Target, a class E sortase from an Actinomycetes bacterium: MSFRSLLRALVVVGTGLAFASPVTAAPSPRLVIPRLHLDVPVASQLEGGPRLYYRDQDTIGIAGHRTTHTHPFLHLPKLRRGDQIRVGRTRYEVRRSVVVRPTELWVLRYTGLVLSACHPAGSAKFRYVVFAARVS
Binder, the starting nanobody (VHH): QVQLQESGGGLVQAGGSLRLSCAASGSISSFNGLGWYRQAPGKQRELVAVIVFEDINYADSVKGRFTISRDNAKNTVYLQMDSLRPEDTAVYYCNAQNVKSPDYDYWGQGTQVTVSS

This is the structural model for those sequences.
């Protein structure tokens, strides 16, 4: 199930209106990081909080602002190996972190959870990336 | 295998404009990163402008002057270059990235841009 429920297409053509079925969005999973005192829904837009930006069968990528808007990832560098993270019903444990350029997409080949924020604080030149392995 | 082909380079006077195009042999909607890099003689290749997922990033030296865009229907990425300066002289390369591809980086052959004073 996708983190984002897509609105079913409403097709409106001339006087012969066709209606899509009522569309219900799946609930946004919550991102919970006790070390950071973070417990927020995964947002559809980066301005609204942490945002899912990549997902496949093995990997979930979540980005968040470091210093702007609600700055949910301001303290991302405080995470330590073994810290717990939850996304919806899935639990993860922090394994390591790296600093990369925004174009280094190899970070998304990690099997597990990938958290990303601008680095250093106040700069968009790099990304601080945390890798967390699924434990449940 | 995806092939990328740049076009639109050439000689232009300082203060002028050029529009680079990068045509892909397949759908660009599946790429996670699309962008433009440049390499001047004797220098390392540097980022100019990229679209990574939905985010656009520019090198500081080109902010406000260059604009990257994409047209998924035409499988083409563009770089609009305005207010060109002699230091923008370089070979410009198109790049496409896909997290799932074995070779995840695809590069064009490059197009020369020369800005005369």
């Amino acid at each position: 199930m996708s983190f984002r429920s897509l609105l079913r297409a409403l097709v409106v053509v001339g006087t012969g209106l066709a209606f899509a079925s009522p569309v219900t969005a799946a609930p946004s999973p919550r991102l919970v990081i006790p070390r950071l005192h973070l417990d927020v829904p995964v947002a559809s837009q980066l301005e609204g909080g942490p945002r899912l930006y990549y997902r496949d069968q093995d990997t979930i990528g979540i980005a968040g602002h470091r210093t702007t808007h609600t700055h949910p990832f301001l303290h991302l560098p405080k995470l330590r190996r073994g810290d717990q993270i939850r996304v919806g019903r899935t639990r993860y444990e922090v394994r390591r972190s790296v600093v990369v350029r925004p174009t280094e997409l190899w970070v998304l080949r990690y099997t597990g959870l990938v958290l990303s924020a601008c680095h250093p604080a106040g700069s968009a030149k790099f990304r601080y990336v945390v890798f967390a392995a699924r434990v449940s | 295998q995806v092939q990328l082909q740049e076009s639109g380079g050439g000689l232009v006077q300082a203060g002028g404009s050029l529009r680079l195009s990068c045509a892909a042999s397949g759908s660009i909607s599946s790429f996670n990163g699309l962008g433009w890099y440049r390499q001047a003689p004797g220098k390392q290749r540097e980022l100019v402008a990229v679209i990574v997922f939905e985010d656009i990033n520019y090198a500081d030296s080109v902010k406000g002057r260059f604009t990257i865009s994409r047209d998924n229907a035409k499988n083409t990425v563009y770089l609009q270059m305005d207010s060109l300066r002699p230091e923008d002289t370089a070979v410009y390369y198109c790049n496409a990235q896909n997290v799932k591809s074995p070779d995840y980086d695809y590069w064009g052959q490059g197009t020369q841009v020369t800005v005369s004073s």

Sortases are bacterial enzymes that attach proteins to the cell surface. Residues of both chains are numbered sequentially from the first residue shown, not by an antibody scheme. Nothing here has been measured at the bench: the structures and the changes in binding alike are computed by a prediction model.

The target's site mixes greasy and charged surface. Leu105, Leu108 and Arg109 lie in helices; Arg51, Tyr53, Tyr54, Asp56 and Arg127 lie in strands; Asp58, Pro102, Thr103 and Ala124 lie in loops. In the starting model, the binder meets this surface mainly through its second and third binding loops, CDR2 and CDR3. From CDR2, Val50 sits against the target's Thr103, Phe53 lies on Tyr53, Tyr54 and Leu108, and Glu54 forms a salt bridge with Arg51. From CDR3, the side chain of Gln97 hydrogen-bonds to the backbone of Thr103 and rests on Leu105. Val99 nestles among Tyr54, Leu105 and Leu108, Lys100 pairs with Asp56, and Tyr104 covers Arg109. The backbones of Val99 and Ser101 also hydrogen-bond to Arg109.

The starting design is the first incumbent. Each later design is compared with the incumbent of its moment.

## Design 1: Asn57 to Pro, Ser101 to Asp

Together, these two mutations are predicted to diminish binding severely, and the incumbent stays. Asn57, in CDR2, only grazes the target's Arg127, while Ser101, in CDR3, holds Arg109 through a backbone hydrogen bond. With Pro57 and Asp101 in place, the model no longer settles on a reliable docked arrangement, so no new contacts can be read. Proline's rigidity may disturb CDR2, but the pair does not reveal which mutation does the harm.

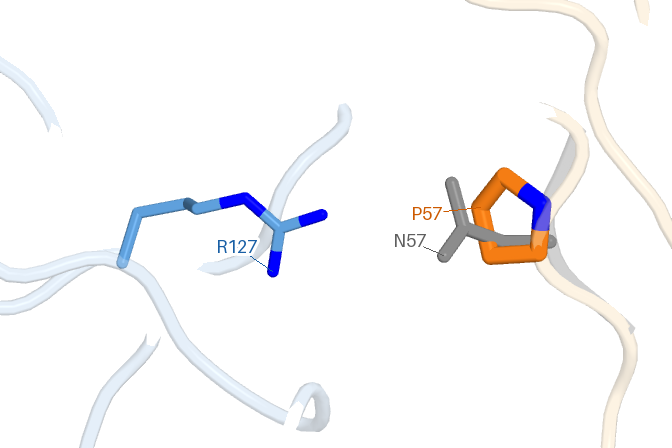
Asn57 to Pro on the binder, laid onto the earlier design's pose near the target's Arg127, with the old side chain in gray, the new one in orange and the target in blue. Dashes in these pictures mark polar contacts in a single prediction; a bond that most other predictions lack is treated as absent in the text.

## Design 2: Asn32 to Asp

This mutation is expected to give a much weaker binder, so Asn32 is kept. The residue sits in CDR1 and makes light contact with the target's Tyr54 and Leu105. Aspartate is almost the same size as asparagine but carries a negative charge, and the predicted complex loses its definition. A likely reason is that a charge is poorly suited to a place beside the greasy side chain of Leu105.

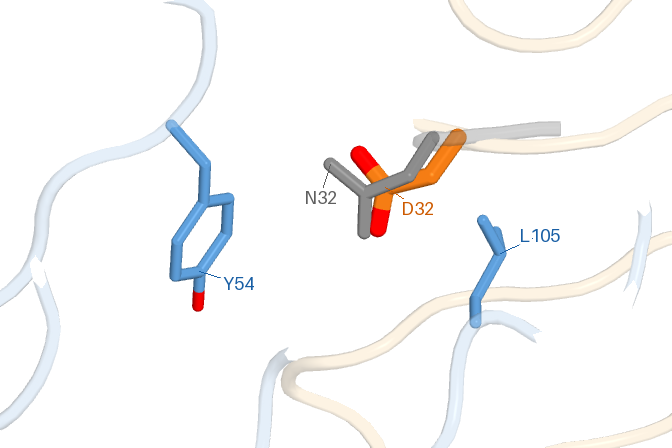
Asn32 to Asp on the binder, beside the target's Tyr54 and Leu105.

## Design 3: Gln97 to Trp

Predicted affinity is far lower with tryptophan here, and the incumbent is unchanged. In CDR3, Gln97 does two jobs: its side chain hydrogen-bonds to the backbone of the target's Thr103, and it also lies against Leu105. Trp97 brings a much larger aromatic ring and lacks glutamine's amide group. The model finds no dependable placement for the variant, perhaps because the space that suits glutamine cannot take so much bulk.

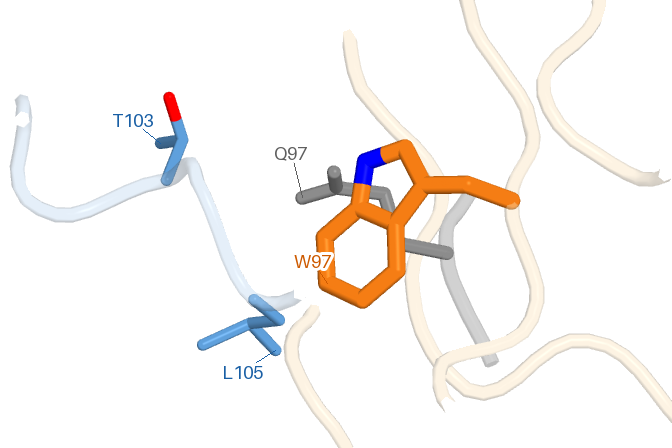
Gln97 to Trp on the binder, beside the target's Thr103 and Leu105.

## Design 4: Phe53 to Gly

The modelled interaction gets much weaker, and Phe53 remains in the incumbent. This CDR2 phenylalanine rests on the target's Tyr53, Tyr54 and Leu108, an aromatic and greasy surface that suits its ring. Glycine has no side chain to put there, and the complex is no longer predicted with any assurance. The simplest inference is that losing the ring removes a large share of the greasy contact.

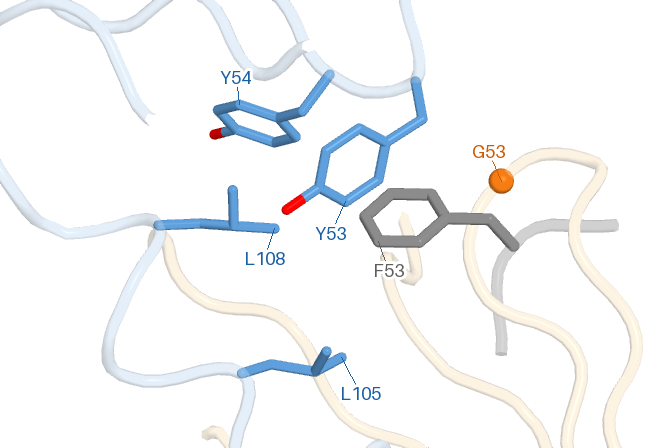
Phe53 to Gly on the binder, facing the target's Tyr53, Tyr54, Leu105 and Leu108.

## Design 5: Val99 to Tyr, Tyr104 to Phe

This double mutant ranks far worse than the incumbent, and neither mutation is carried forward. Val99, in CDR3, fits among the target's Tyr54, Leu105 and Leu108, and its backbone hydrogen-bonds to Arg109. Tyr104, later in the same loop, lies against Arg109. Tyr99 is much bulkier than valine, whereas Phe104 keeps the ring and loses only the hydroxyl. The model cannot place this binder convincingly. Crowding at position 99 is a plausible cause, but the two mutations are not separated here.

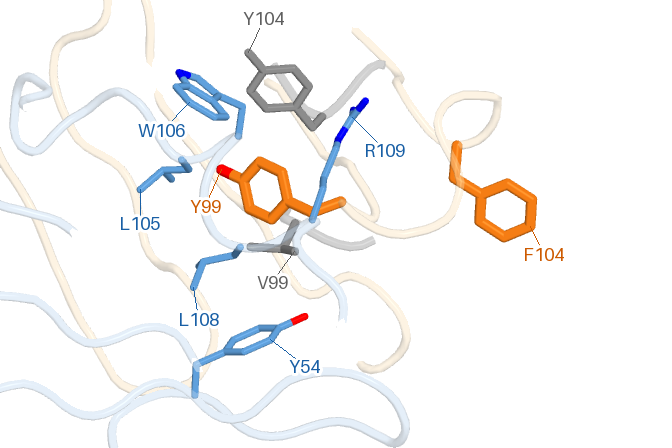
Val99 to Tyr and Tyr104 to Phe on the binder, near the target's Tyr54, Leu105, Leu108 and Arg109.

## Design 6: Gln97 to Pro

Proline at position 97 is predicted to cut binding sharply, so glutamine stays. As before, the residue being replaced reaches the backbone of the target's Thr103 with its side chain and touches Leu105. Proline has no amide group to make that hydrogen bond, and it stiffens the loop. The predicted pose becomes untrustworthy. Like tryptophan, proline lacks glutamine's amide, which may be part of what this position needs.

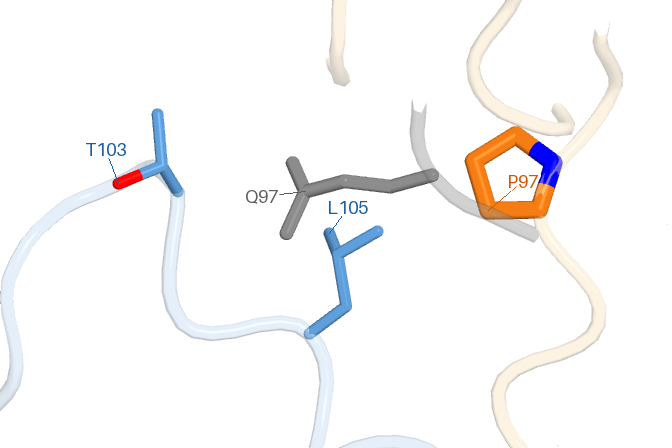
Gln97 to Pro on the binder, beside the target's Thr103 and Leu105.

## Design 7: Glu54 to Ser, Lys100 to Trp

With both mutations present, the design is expected to be a far weaker binder, and the incumbent holds its place. Glu54 in CDR2 pairs with the target's Arg51, and Lys100 in CDR3 pairs with Asp56, so each loop contributes one salt bridge. Ser54 and Trp100 are both uncharged and can form neither. No well-defined complex emerges. Losing two charge pairs at once is a reasonable explanation, though the share due to each remains unknown.

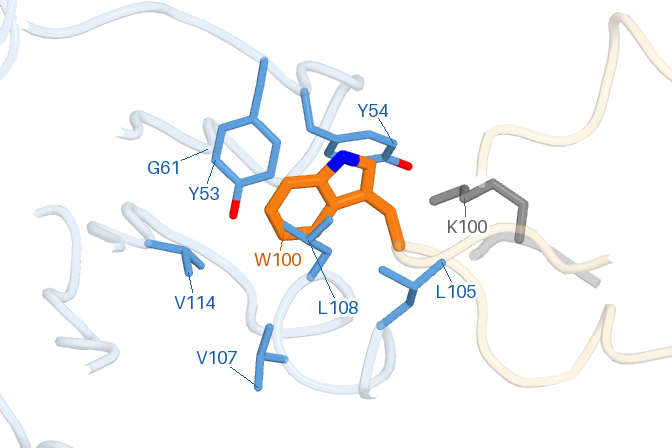
Lys100 to Trp on the binder, laid onto the earlier design's pose near the target's Tyr53, Tyr54, Leu105 and Leu108.

## Design 8: Ser101 to Asn

Predicted affinity drops steeply, and Ser101 is retained. In the incumbent, this CDR3 residue hydrogen-bonds to the target's Arg109 through its backbone, not its side chain. Asparagine still has a backbone that could make such a bond, yet the model loses confidence in the whole arrangement. The contacts do not explain why; the larger side chain may upset the loop.

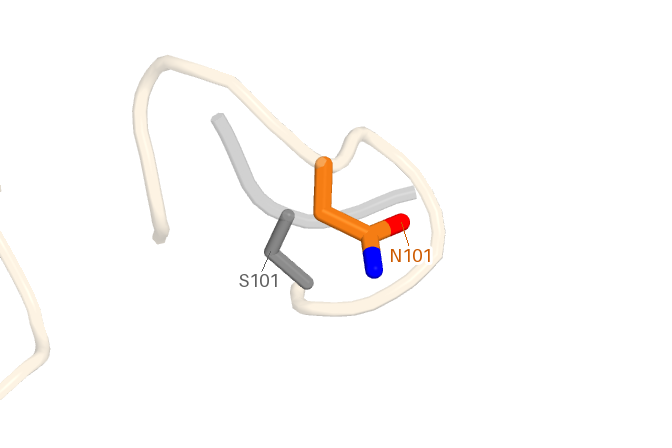
Ser101 to Asn on the binder, with no target residue close enough to be drawn.

## Design 9: Asn57 to Leu

This mutation is predicted to boost binding, and Leu57 enters the incumbent. Asn57 had only a glancing contact with the target's Arg127. Leu57 instead lies against Pro102, in a target loop. A greasy side chain facing proline is a sensible match, and it probably accounts for at least some of the gain.

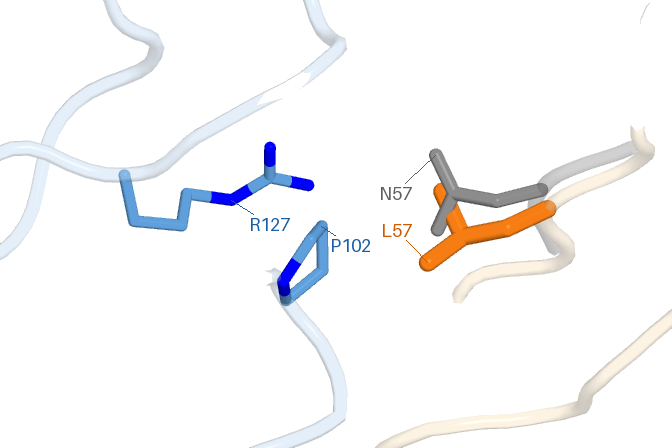
Asn57 to Leu on the binder, near the target's Pro102 and Arg127.

## Design 10: Val52 to Ser

Serine here makes the modelled interaction much weaker, and the incumbent, now carrying Leu57, keeps Val52. This CDR2 valine lightly touches the target's Pro102, Thr103 and Leu105. Serine is smaller and polar, and with it the predicted docking falls apart. The contacts being lost are slight, so they explain the size of the drop only in part; a greasy side chain does seem the better match for Pro102 and Leu105.

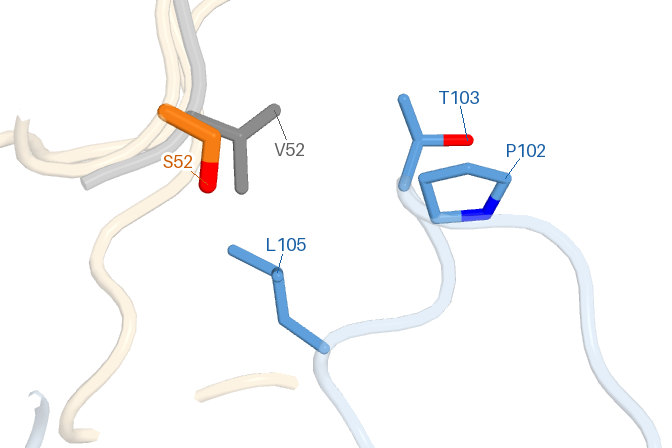
Val52 to Ser on the binder, laid onto the earlier design's pose near the target's Pro102, Thr103 and Leu105.

## Design 11: Gly33 to Pro

The proline variant ranks far below the incumbent, so Gly33 stays for now. This CDR1 residue has no side chain and makes only slight contact with the target's Leu105. Replacing it with proline leaves the model without a credible pose. Little contact is at stake, so the cause may lie within the binder: glycine is flexible and proline is rigid.

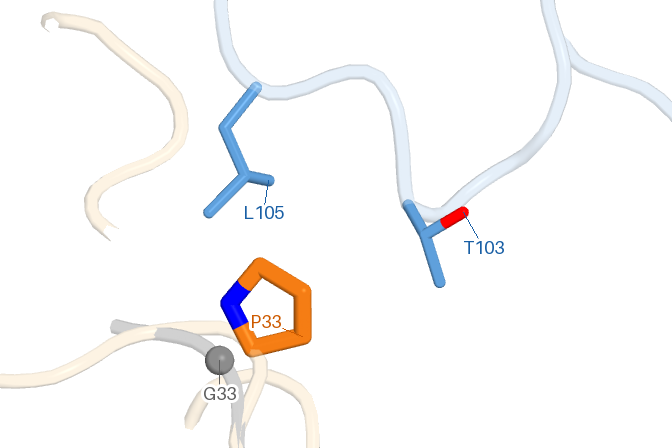
Gly33 to Pro on the binder, laid onto the earlier design's pose near the target's Thr103 and Leu105.

## Design 12: Gly33 to Ala, Tyr104 to Asp

The pair is expected to make a stronger binder, and both mutations join Leu57 in the incumbent. Ala33 touches the target's Leu105 as lightly as glycine did. At position 104, the tyrosine no longer had a lasting contact in the Leu57 design, whereas Asp104 forms a salt bridge with Arg109. Opposite charges make that contact reasonable, but Gln97 loses its packing on Leu105 in the same model. The gain belongs to the pair and cannot be assigned to either mutation.

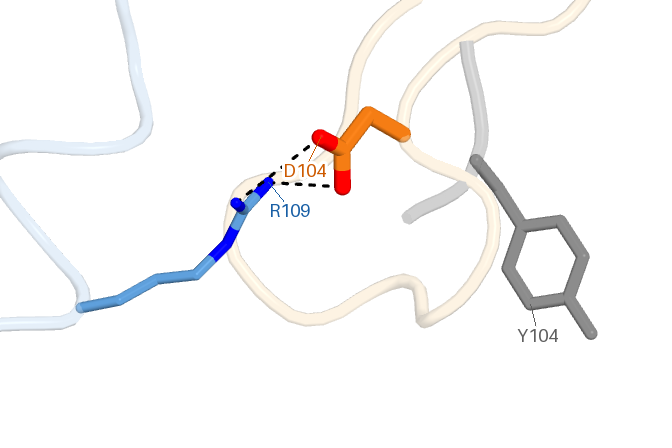
Tyr104 to Asp on the binder, facing the target's Arg109.

## Design 13: Glu54 to Asp, Ser101 to Gly

Predicted binding is essentially unchanged, and the incumbent keeps Glu54 and Ser101. Asp54 preserves the negative charge and the salt bridge with the target's Arg51, and also lies against that residue. Gly101 gives up what was already a faint contact with Arg109. Keeping the charge at position 54 probably helps this design hold level, although a small effect from one mutation could hide an opposite effect from the other.

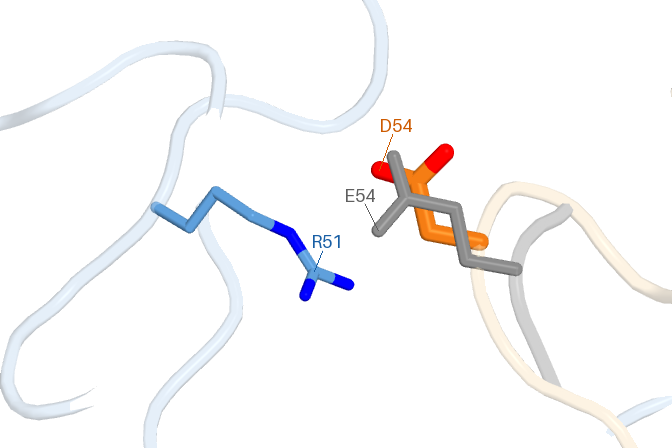
Glu54 to Asp on the binder, beside the target's Arg51.

## Design 14: Lys100 to Arg

Arginine at position 100 is predicted to diminish binding greatly, and the lysine remains. In the current incumbent, Lys100 lies against the target's Asp56. Arginine carries the same positive charge, yet the model gives no firm placement for the complex. Charge alone therefore does not satisfy this position. Arginine's larger, differently shaped end group may fit less well, but the contacts do not settle the matter.

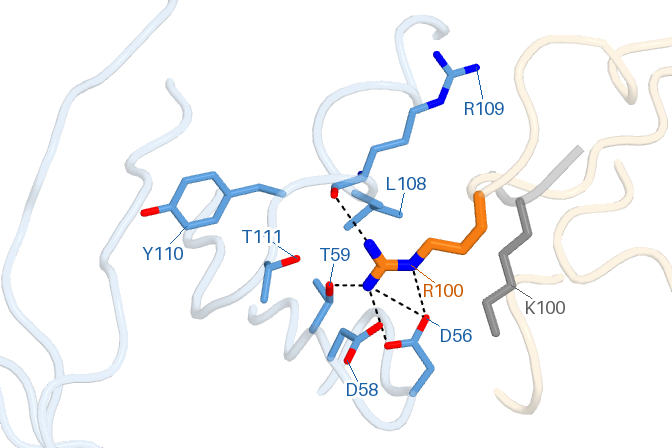
Lys100 to Arg on the binder, near the target's Asp56, Asp58, Leu108 and Arg109.

## Design 15: Gln97 to Ile, Lys100 to Pro

Predicted affinity falls a long way with these two mutations, and neither is kept. Gln97 now touches the target's Thr103 and Leu105 only lightly, while Lys100 still lies against Asp56. Ile97 is greasy and lacks the amide; Pro100 lacks the positive charge. The predicted interface cannot be relied on. Loss of the charge facing Asp56 may contribute, but the effects of the two mutations remain entangled.

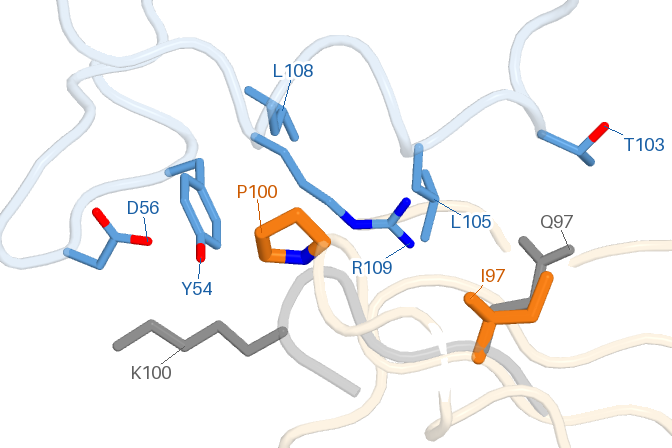
Gln97 to Ile and Lys100 to Pro on the binder, laid onto the earlier design's pose near the target's Asp56, Thr103, Leu105 and Arg109.

## Design 16: Asp104 to Gly

This design ranks better than the incumbent and replaces it, carrying Ala33, Leu57 and Gly104. The result sits awkwardly with the contacts: Asp104 loses its salt bridge with the target's Arg109, and Gly104 has no steady contact of its own. Elsewhere, Val52 now packs against Pro102, while Lys100 loses its packing on Asp56. The new greasy contact may help, but the contacts do not clearly account for the improvement.

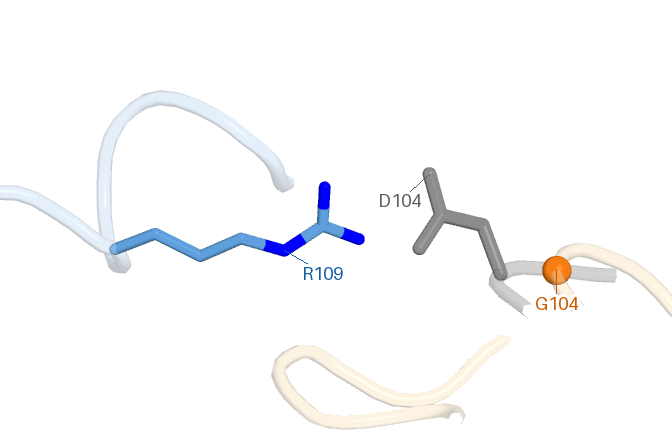
Asp104 to Gly on the binder, near the target's Arg109.

## The final design

The overall best is the last incumbent, with Gly33 to Ala, Asn57 to Leu and Tyr104 to Gly relative to the start: QVQLQESGGGLVQAGGSLRLSCAASGSISSFNALGWYRQAPGKQRELVAVIVFEDILYADSVKGRFTISRDNAKNTVYLQMDSLRPEDTAVYYCNAQNVKSPDGDYWGQGTQVTVSS

It is predicted to bind far better than the starting design, with a confidently modelled interface. Lys100 forms a salt bridge with the target's Asp56, Gln97 packs on Leu105, and Asp55 pairs with Arg127.

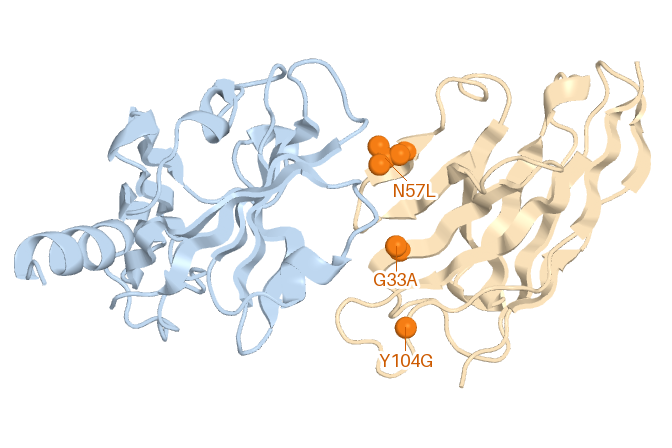
The whole final complex, with the target in pale blue, the binder in pale orange and the side chains that differ from the start as orange spheres.

## What this target wants from a binder

The predictions favor a greasy core flanked by matched charges. Phe53 and Val99 supply the core against the target's Tyr54 and Leu108. Position 53 wants its aromatic ring rather than glycine; position 99 suits a compact valine, though tyrosine was tried there only alongside another mutation. Val52 and Leu57 bring greasy side chains to Pro102, and serine at 52 is disfavored.

At position 54, a negative charge suits the target's Arg51, whether from glutamate or, in a paired design, aspartate. Position 100 favors lysine opposite Asp56; even arginine is a poor substitute. Position 97 favors glutamine over tryptophan, proline and, less certainly, isoleucine.

Some positions matter without strong contacts. Asn32 is preferred to aspartate. Position 33 accepts alanine in a successful pair but not proline. Position 101 tolerates glycine in a neutral pair, while asparagine is strongly disfavored. Position 104 needs no contact at all in the best model, a reminder that an added salt bridge does not guarantee stronger predicted binding. Above all, the predictions advise against proline in these loops: it accompanies a large loss at 33, 57, 97 and 100, although at 57 and 100 a second mutation shares the blame.